Trials of nanobody replacements against a LAGLIDADG endonuclease

The target is a LAGLIDADG endonuclease from Glomeraceae, possibly just one domain of it: MKSPNPQLALSPIQREILVGGLLGDLAIYRAKATHNARLYVQQGAVHKEYLNHLYSVFQNLCSSEPKWSFSLNKRNNRTYETLRFNSRSLPCFNYYREVFYPDFFRST

The starting nanobody, numbered sequentially rather than by an antibody scheme, is: QVQLQESGGGLVQAGGSLRLSCAASGNSVSDYNNGWYRQAPGKEREFVAAILRIGTIFYADSVKGRFTISRDNAKNTVYLQMNSLKPEDTAVYYCASGNGKYWGQGTQVTVSS

The two are predicted to dock like this:
């Protein structure tokens, strides 16, 4: 049986980059109100250096490296390349999910 | 169509104050997350302050205690009150809304020693 992990928290620099990014490029997802939230980052291939920089900032909160994704635009038959990563689902993201994405249809 | 217009920049001596305004049209400032960013020459754009739709406020550590973000829903305007200005605060200041979808053109702030 694994010992309880220390609670991972955002460092001051991670918090600042998260807040600034949530006003723009970053997203936080939570499947249900009872689950921990996670960070999701995706960028097109031309911005891969920016994505890799974001990964280096948050990598201690991630369980995998960035992954390539390819999609076909059926109108012009061209392939578009993106790079993406997710953090682990962690309590340290929950506050930011609540305050950036208030759910006005939520009943409880 | 949302438009943002910054104003209130200028030249000020160190220790002085300025109030920046971000007047919005085409949306209500109370319906979106709003923020201020700045970019000094040769540096990347950096986060300064945010006021979220629900009223929660964040500041960058470098401005905490000196800058105050607020909004006036009746005037549809977001403000950045900047006190105790330092030469390091010299930058073009931008307001943003709608998760980075809408940006103003920027207003120059220059703090002389």

All structures and binding effects here are computed estimates, and none has been tested experimentally.

Trial 1. Arg53Leu and Tyr59Glu go into the nanobody's CDR2 together. Arg53 rests against target Pro102, while Tyr59 has no consistent contact. When the pair is modeled, the complex is destabilized, so the starting design remains the current lead. The variant has no reliable docked arrangement to inspect. Losing a positive charge and adding a negative one could both matter, and the blame cannot be divided.

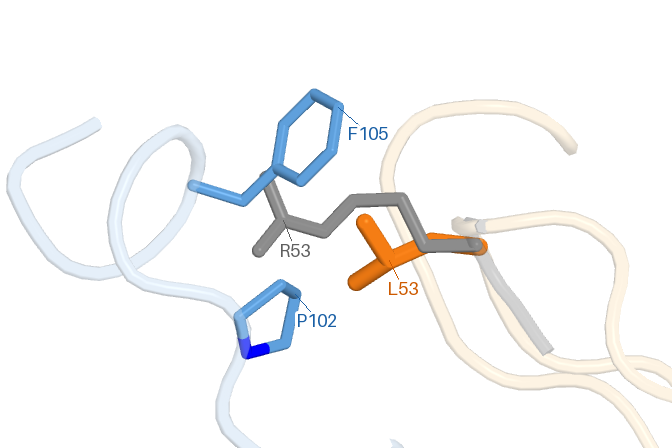
Arg53Leu near target Pro102 and Phe105, with the old side chain gray, the new one orange and target residues blue. The close-ups each come from a single predicted structure, whose polar contacts are dashed; the text counts only contacts that most of the models share.

Trial 2. Phe58Leu changes a CDR2 residue that lies against the target's helical residues Val19, Tyr95, Tyr96 and Phe100. In the computational screen, it is predicted to weaken binding sharply and is dropped. No dependable complex emerges. Leucine is still hydrophobic, so the likely loss is the broad, flat ring that fits this largely aromatic patch.

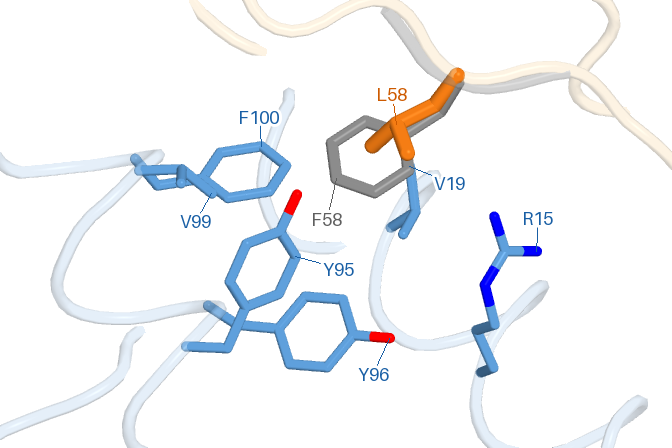
Phe58Leu overlaid on the earlier pose, with target Val19, Tyr95, Tyr96 and Phe100.

Trial 3. Gly100Pro replaces a CDR3 glycine whose backbone hydrogen-bonds to the backbone of target Leu23. With this replacement, the nanobody likely ranks above the current lead as a binder, and takes its place. Pro100 loses the hydrogen bond and makes no lasting contact. Binder Asn33 now leans on Leu23, while binder Phe47 lets go of it. Proline restricts the backbone, so a better-organized loop may be worth more than the lost bond.

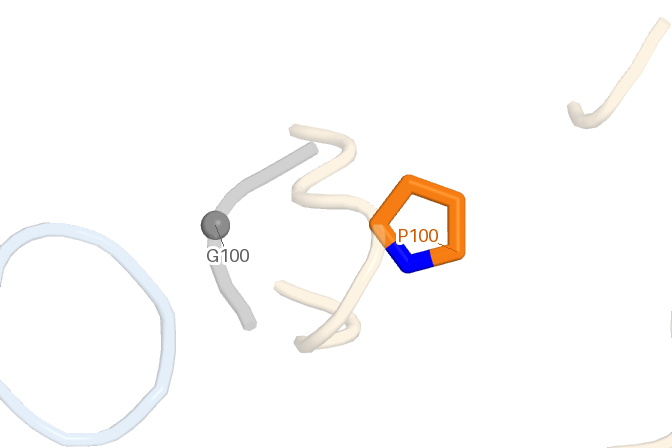
Gly100Pro with the old binder overlaid on the new pose, and no target residue near enough to draw.

Trial 4. Asn99Leu alters a CDR3 residue that only grazes target Leu22, Leu23 and Gly24. The modeled complex is destabilized, and the current lead stays. Yet Leu99 settles against target Tyr101, and the binder's framework Arg45 gains a salt bridge to target Asp25. These contacts do not explain the result. Asparagine may suit the shape of this glycine-rich loop better.

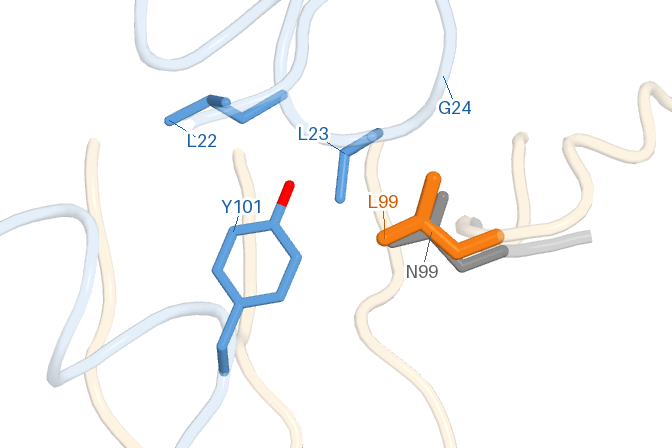
Asn99Leu with target Leu22, Leu23, Gly24 and Tyr101.

Trial 5. Gly35Phe in CDR1 is paired with Thr56Ile in CDR2. Gly35 brushes target Leu23, and Thr56 makes faint contact with target Tyr95 and Val99. The screen predicts much weaker binding, so neither is kept. The variant cannot be placed on the target with confidence. A ring where there was no side chain could crowd Leu23, although the isoleucine may also contribute.

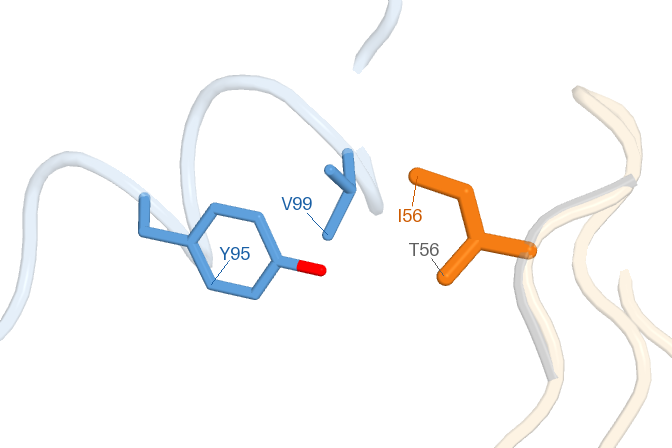
Thr56Ile overlaid on the earlier pose, with target Tyr95 and Val99.

Trial 6. Gly98His adds a side chain in CDR3, where the glycine just reaches target Leu23. This variant likely ranks far below the current lead and is discarded. His98 hydrogen-bonds to the backbone of target Leu22 and presses on Leu23, which binder Phe47 and Ala50 now contact too. That looks like a richer interface, so the explanation probably lies elsewhere, perhaps in a loop conformation that favors glycine.

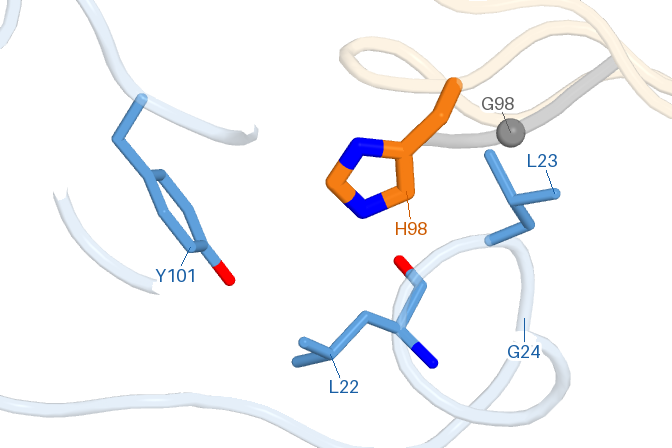
Gly98His with target Leu22, Leu23, Gly24 and Tyr101.

Trial 7. Phe58Leu is tried again, now alongside Pro100. Here Phe58 contacts target Val19, Tyr95, Tyr96, Val99 and Phe100. In the model, the complex is strongly destabilized, and the current lead is unchanged. Once more there is no trustworthy binding mode. The proline in CDR3 apparently does not relieve the need for the ring in CDR2.

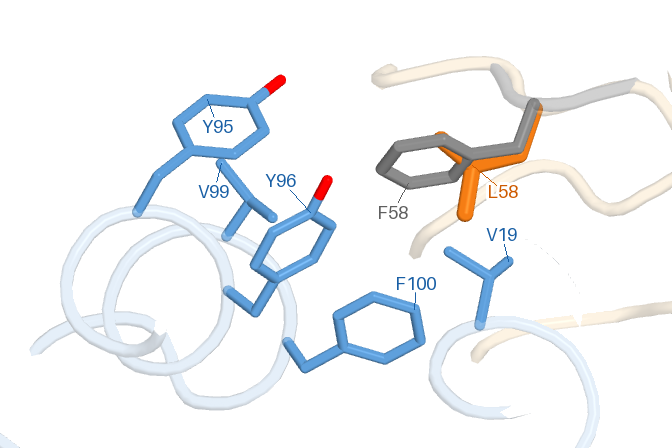
Phe58Leu overlaid on the earlier pose, with target Val19, Tyr95, Tyr96, Val99 and Phe100.

Trial 8. Arg53Ala shortens a CDR2 side chain that by now only skims target Pro102. The screen predicts stronger binding, and this becomes the current lead. Ala53 has no stable contact of its own, but binder Asn33 gains a hydrogen bond to the backbone of target Phe100, while binder Tyr37 comes off Leu23. Removing a long, flexible, underused side chain may let the neighboring loops seat better. It also suggests that losing arginine's charge was not the trouble in trial 1.

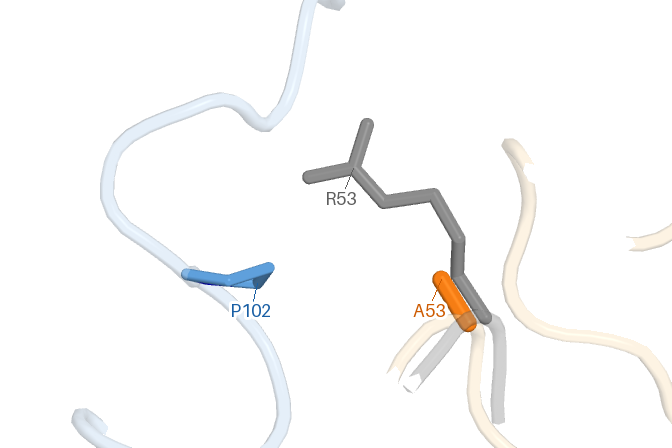
Arg53Ala beside target Pro102.

Trial 9. Gly35Asp in CDR1 comes with Lys101Arg in CDR3. Gly35 lightly touches target Leu23, and Lys101 lies along Leu23 and Gly24. With both, the nanobody likely ranks far below the current lead, and the pair is dropped. No convincing complex forms in the model. Lysine to arginine is conservative, so a carboxylate beside hydrophobic Leu23 is the likelier culprit, though this trial cannot separate them.

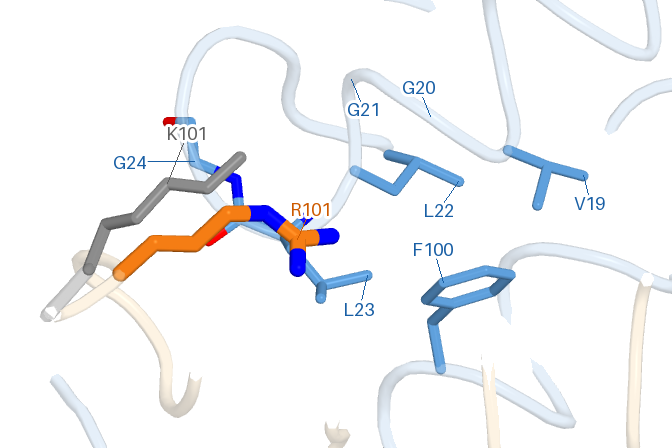
Lys101Arg overlaid on the earlier pose, with target Val19 through Gly24 and Phe100.

Trial 10. Gly35Ser and Gly98Asp replace glycines in CDR1 and CDR3, each in glancing contact with target Leu23. When they are modeled, the complex is greatly destabilized, so both glycines stay. The variant's placement is too uncertain to read contacts from. Both positions may need to leave room for Leu23, but only position 98 has been changed on its own.

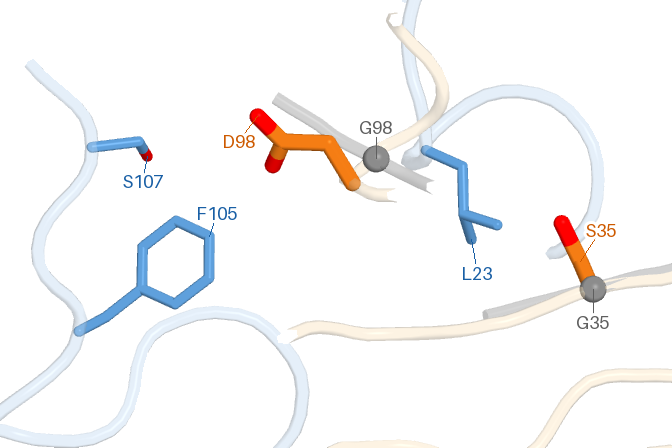
Gly35Ser and Gly98Asp overlaid on the earlier pose, with target Leu23, Phe105 and Ser107.

Trial 11. Ala53Ser in CDR2 is combined with Pro100Gly, which restores the original CDR3 glycine. Neither old residue holds a steady contact with the target. The screen predicts a large loss of binding, and the current lead stands. Ser53 grazes target Pro102 and Phe104. Gly100 recovers its backbone bond to target Leu23, and binder Tyr37 and Phe47 return to that leucine. However, binder Asn33 leaves Leu23, and Lys101 leaves both Leu23 and Gly24. This fits the idea that proline positions its neighbor Lys101, although the serine may share the blame.

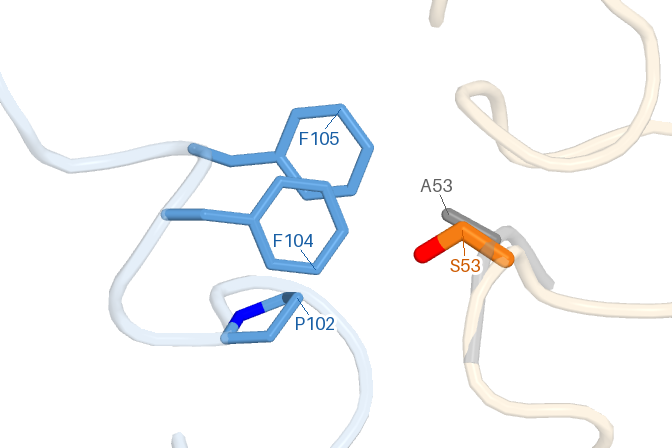
Ala53Ser with target Pro102, Phe104 and Phe105.

Trial 12. Ile54Tyr and Phe58Tyr both change CDR2. Ile54 sits on target Val99 and Pro102, and Phe58 on target Val19, Tyr95, Tyr96 and Phe100. The variant likely ranks far below the current lead as a binder and is set aside. It yields no credible docked structure. Extra bulk at 54 or a hydroxyl at 58 could each upset a close hydrophobic fit.

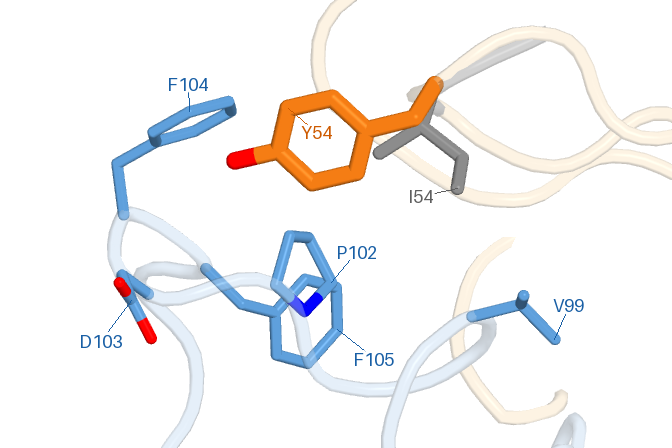
Ile54Tyr overlaid on the earlier pose, with target Val99 and Pro102 through Phe105.

Trial 13. Tyr32Arg in CDR1 is paired with Lys101Arg in CDR3. Tyr32 has no regular contact, while Lys101 rests on target Leu23 and Gly24. The modeled complex is stabilized, and both replacements enter the current lead. Arg101 keeps the lysine's contacts and adds a salt bridge to target Asp25, which its broad guanidinium group suits well. Arg32 only brushes target Phe105, and binder Ala53 now nestles against that ring. The salt bridge is an appealing explanation, but neither replacement is isolated. Since Arg101 is tolerated here, suspicion for trial 9 falls more heavily on Gly35Asp.

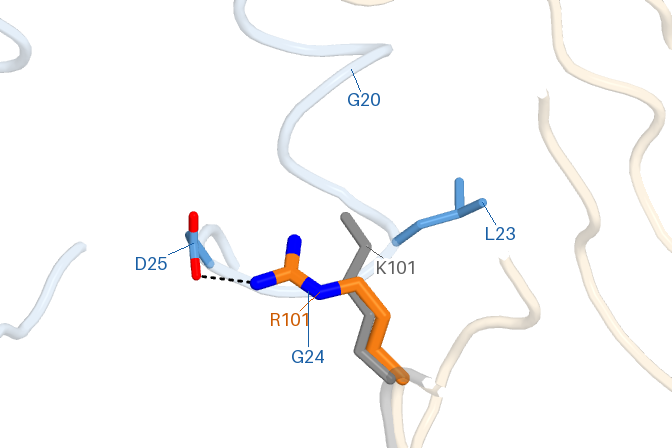
Lys101Arg with target Gly20, Leu23, Gly24 and Asp25.

Trial 14. Leu52Lys changes a CDR2 residue that packs against target Val99 and Phe100. In the screen, it is predicted to weaken binding greatly, so leucine is retained. The variant finds no well-defined position on the target. Lysine would probably have to bury its charge against these nonpolar side chains, giving up water with no acidic partner in return.

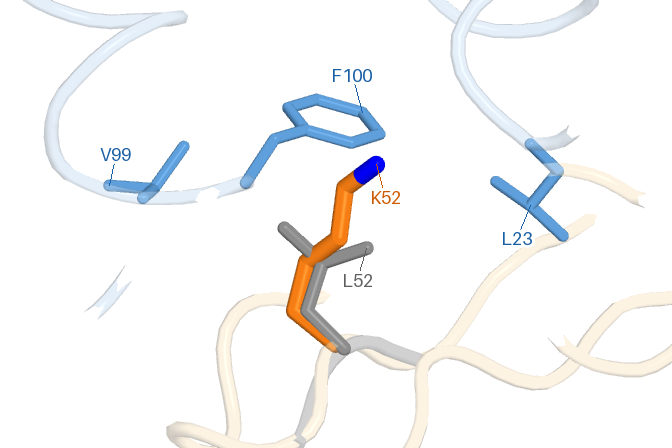
Leu52Lys overlaid on the earlier pose, with target Leu23, Val99 and Phe100.

Trial 15. Arg32Ser in CDR1 comes with Phe58His in CDR2. Arg32 is in slight contact with target Phe105, and Phe58 covers target Val19, Tyr95, Tyr96 and Phe100. With these, the nanobody likely ranks far below the current lead, and neither is carried forward. His58 holds only Val19, and Ser32 has no consistent contact. Binder Asn33 loses target Phe105, while Tyr37 regains Leu23. A smaller, more polar ring seems a poor match for the aromatic patch, though losing Arg32 may also count.

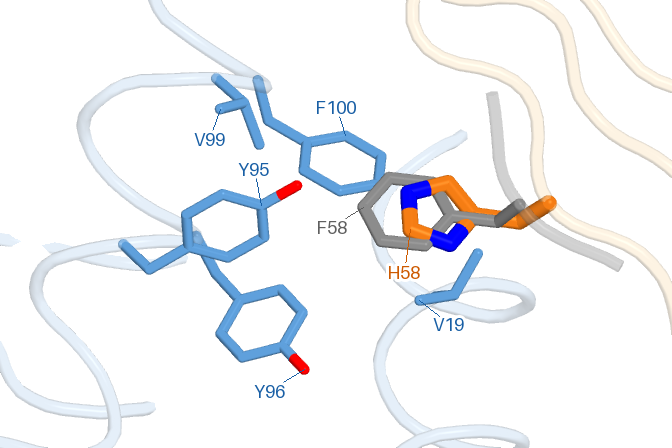
Phe58His with target Val19, Tyr95, Tyr96, Val99 and Phe100.

Trial 16. Asn33Ser shortens a CDR1 residue that contacts target Leu23 and Phe105 and hydrogen-bonds to the backbone of target Phe100. When it is modeled, the complex is severely destabilized, so asparagine stays. Ser33 merely grazes Leu23. Binder Tyr37 picks up that leucine, but Ala53 and Ile54 lose target Phe104, and Arg101 loses its salt bridge to Asp25. Serine is probably too short to make the backbone bond, and the wider losses suggest that Asn33 helps set the whole binding orientation.

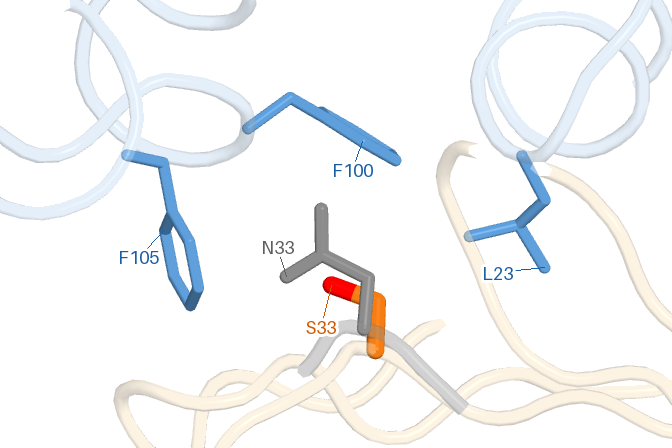
Asn33Ser with target Leu23, Phe100 and Phe105.

Trial 17. Asn34Tyr in CDR1 is combined with Phe58Tyr in CDR2. Asn34 hardly reaches target Leu23, while Phe58 lies against target Val19, Tyr95, Tyr96 and Phe100. The screen predicts weaker binding, and the current lead is kept. Tyr34 still only skims Leu23. Tyr58 retains Val19 and Phe100, but trades its packing on the target tyrosines for a hydrogen bond to Tyr95, and binder Ile54 loses target Phe104. The new bond may not repay the lost packing, though Tyr34 could contribute too.

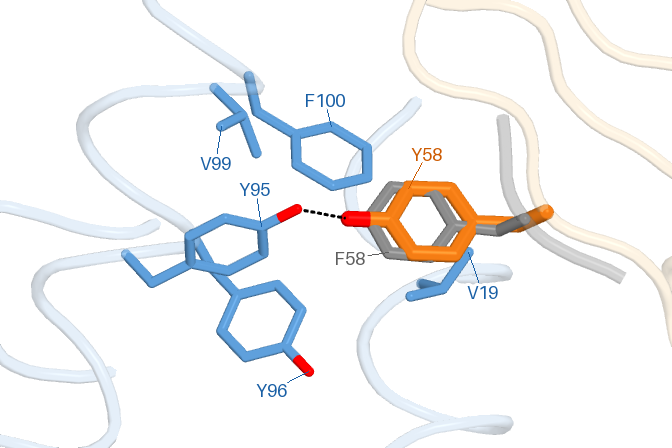
Phe58Tyr with target Val19, Tyr95, Tyr96, Val99 and Phe100.

The best design overall comes from trial 13 and carries Tyr32Arg, Arg53Ala, Gly100Pro and Lys101Arg. It is predicted to bind far better than the start, with a confidently modeled interface: QVQLQESGGGLVQAGGSLRLSCAASGNSVSDRNNGWYRQAPGKEREFVAAILAIGTIFYADSVKGRFTISRDNAKNTVYLQMNSLKPEDTAVYYCASGNPRYWGQGTQVTVSS

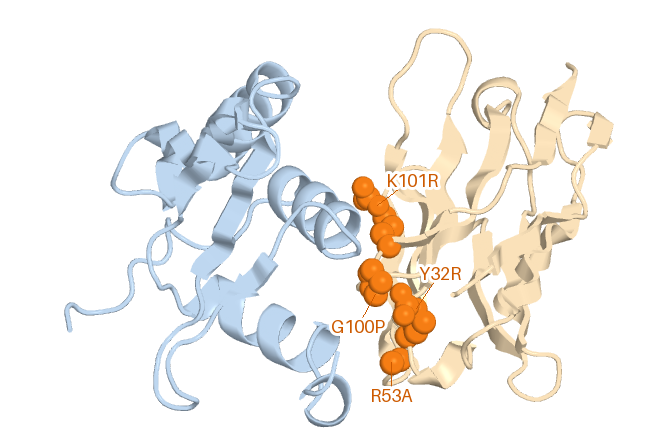
The whole final complex, with the target pale blue, the binder pale orange and side chains that differ from the start as orange spheres.

The predictions favor a close hydrophobic fit between CDR2 and the target's helices. Binder position 58 prefers phenylalanine against target Val19, Tyr95, Tyr96 and Phe100. Leucine fares badly there, and histidine and tyrosine, tried only in pairs, bring no improvement. Binder Leu52 and Ile54 supply aliphatic packing around target Val99, and a small alanine at 53 suits the neighborhood of target Phe104 and Phe105.

The favored polar contacts are binder Asn33 to the backbone of target Phe100, and binder Arg101 to target Asp25, with Arg101's advantage seen only together with Arg32. Proline is preferred to glycine at binder position 100, probably for loop shape. In the framework, Tyr37 hydrogen-bonds to the backbone of target Gly20, Phe47 covers Val19 and Gly20, and Asp61 pairs with Arg15, though these binder residues were never varied.

The models argue against lysine at binder position 52, shortening Asn33, leucine at 99, and adding side chains at Gly98 or, on paired evidence only, Gly35 near target Leu23. They favor preserving this fit over simply adding contacts, since several variants gain new ones and are still predicted to bind less well.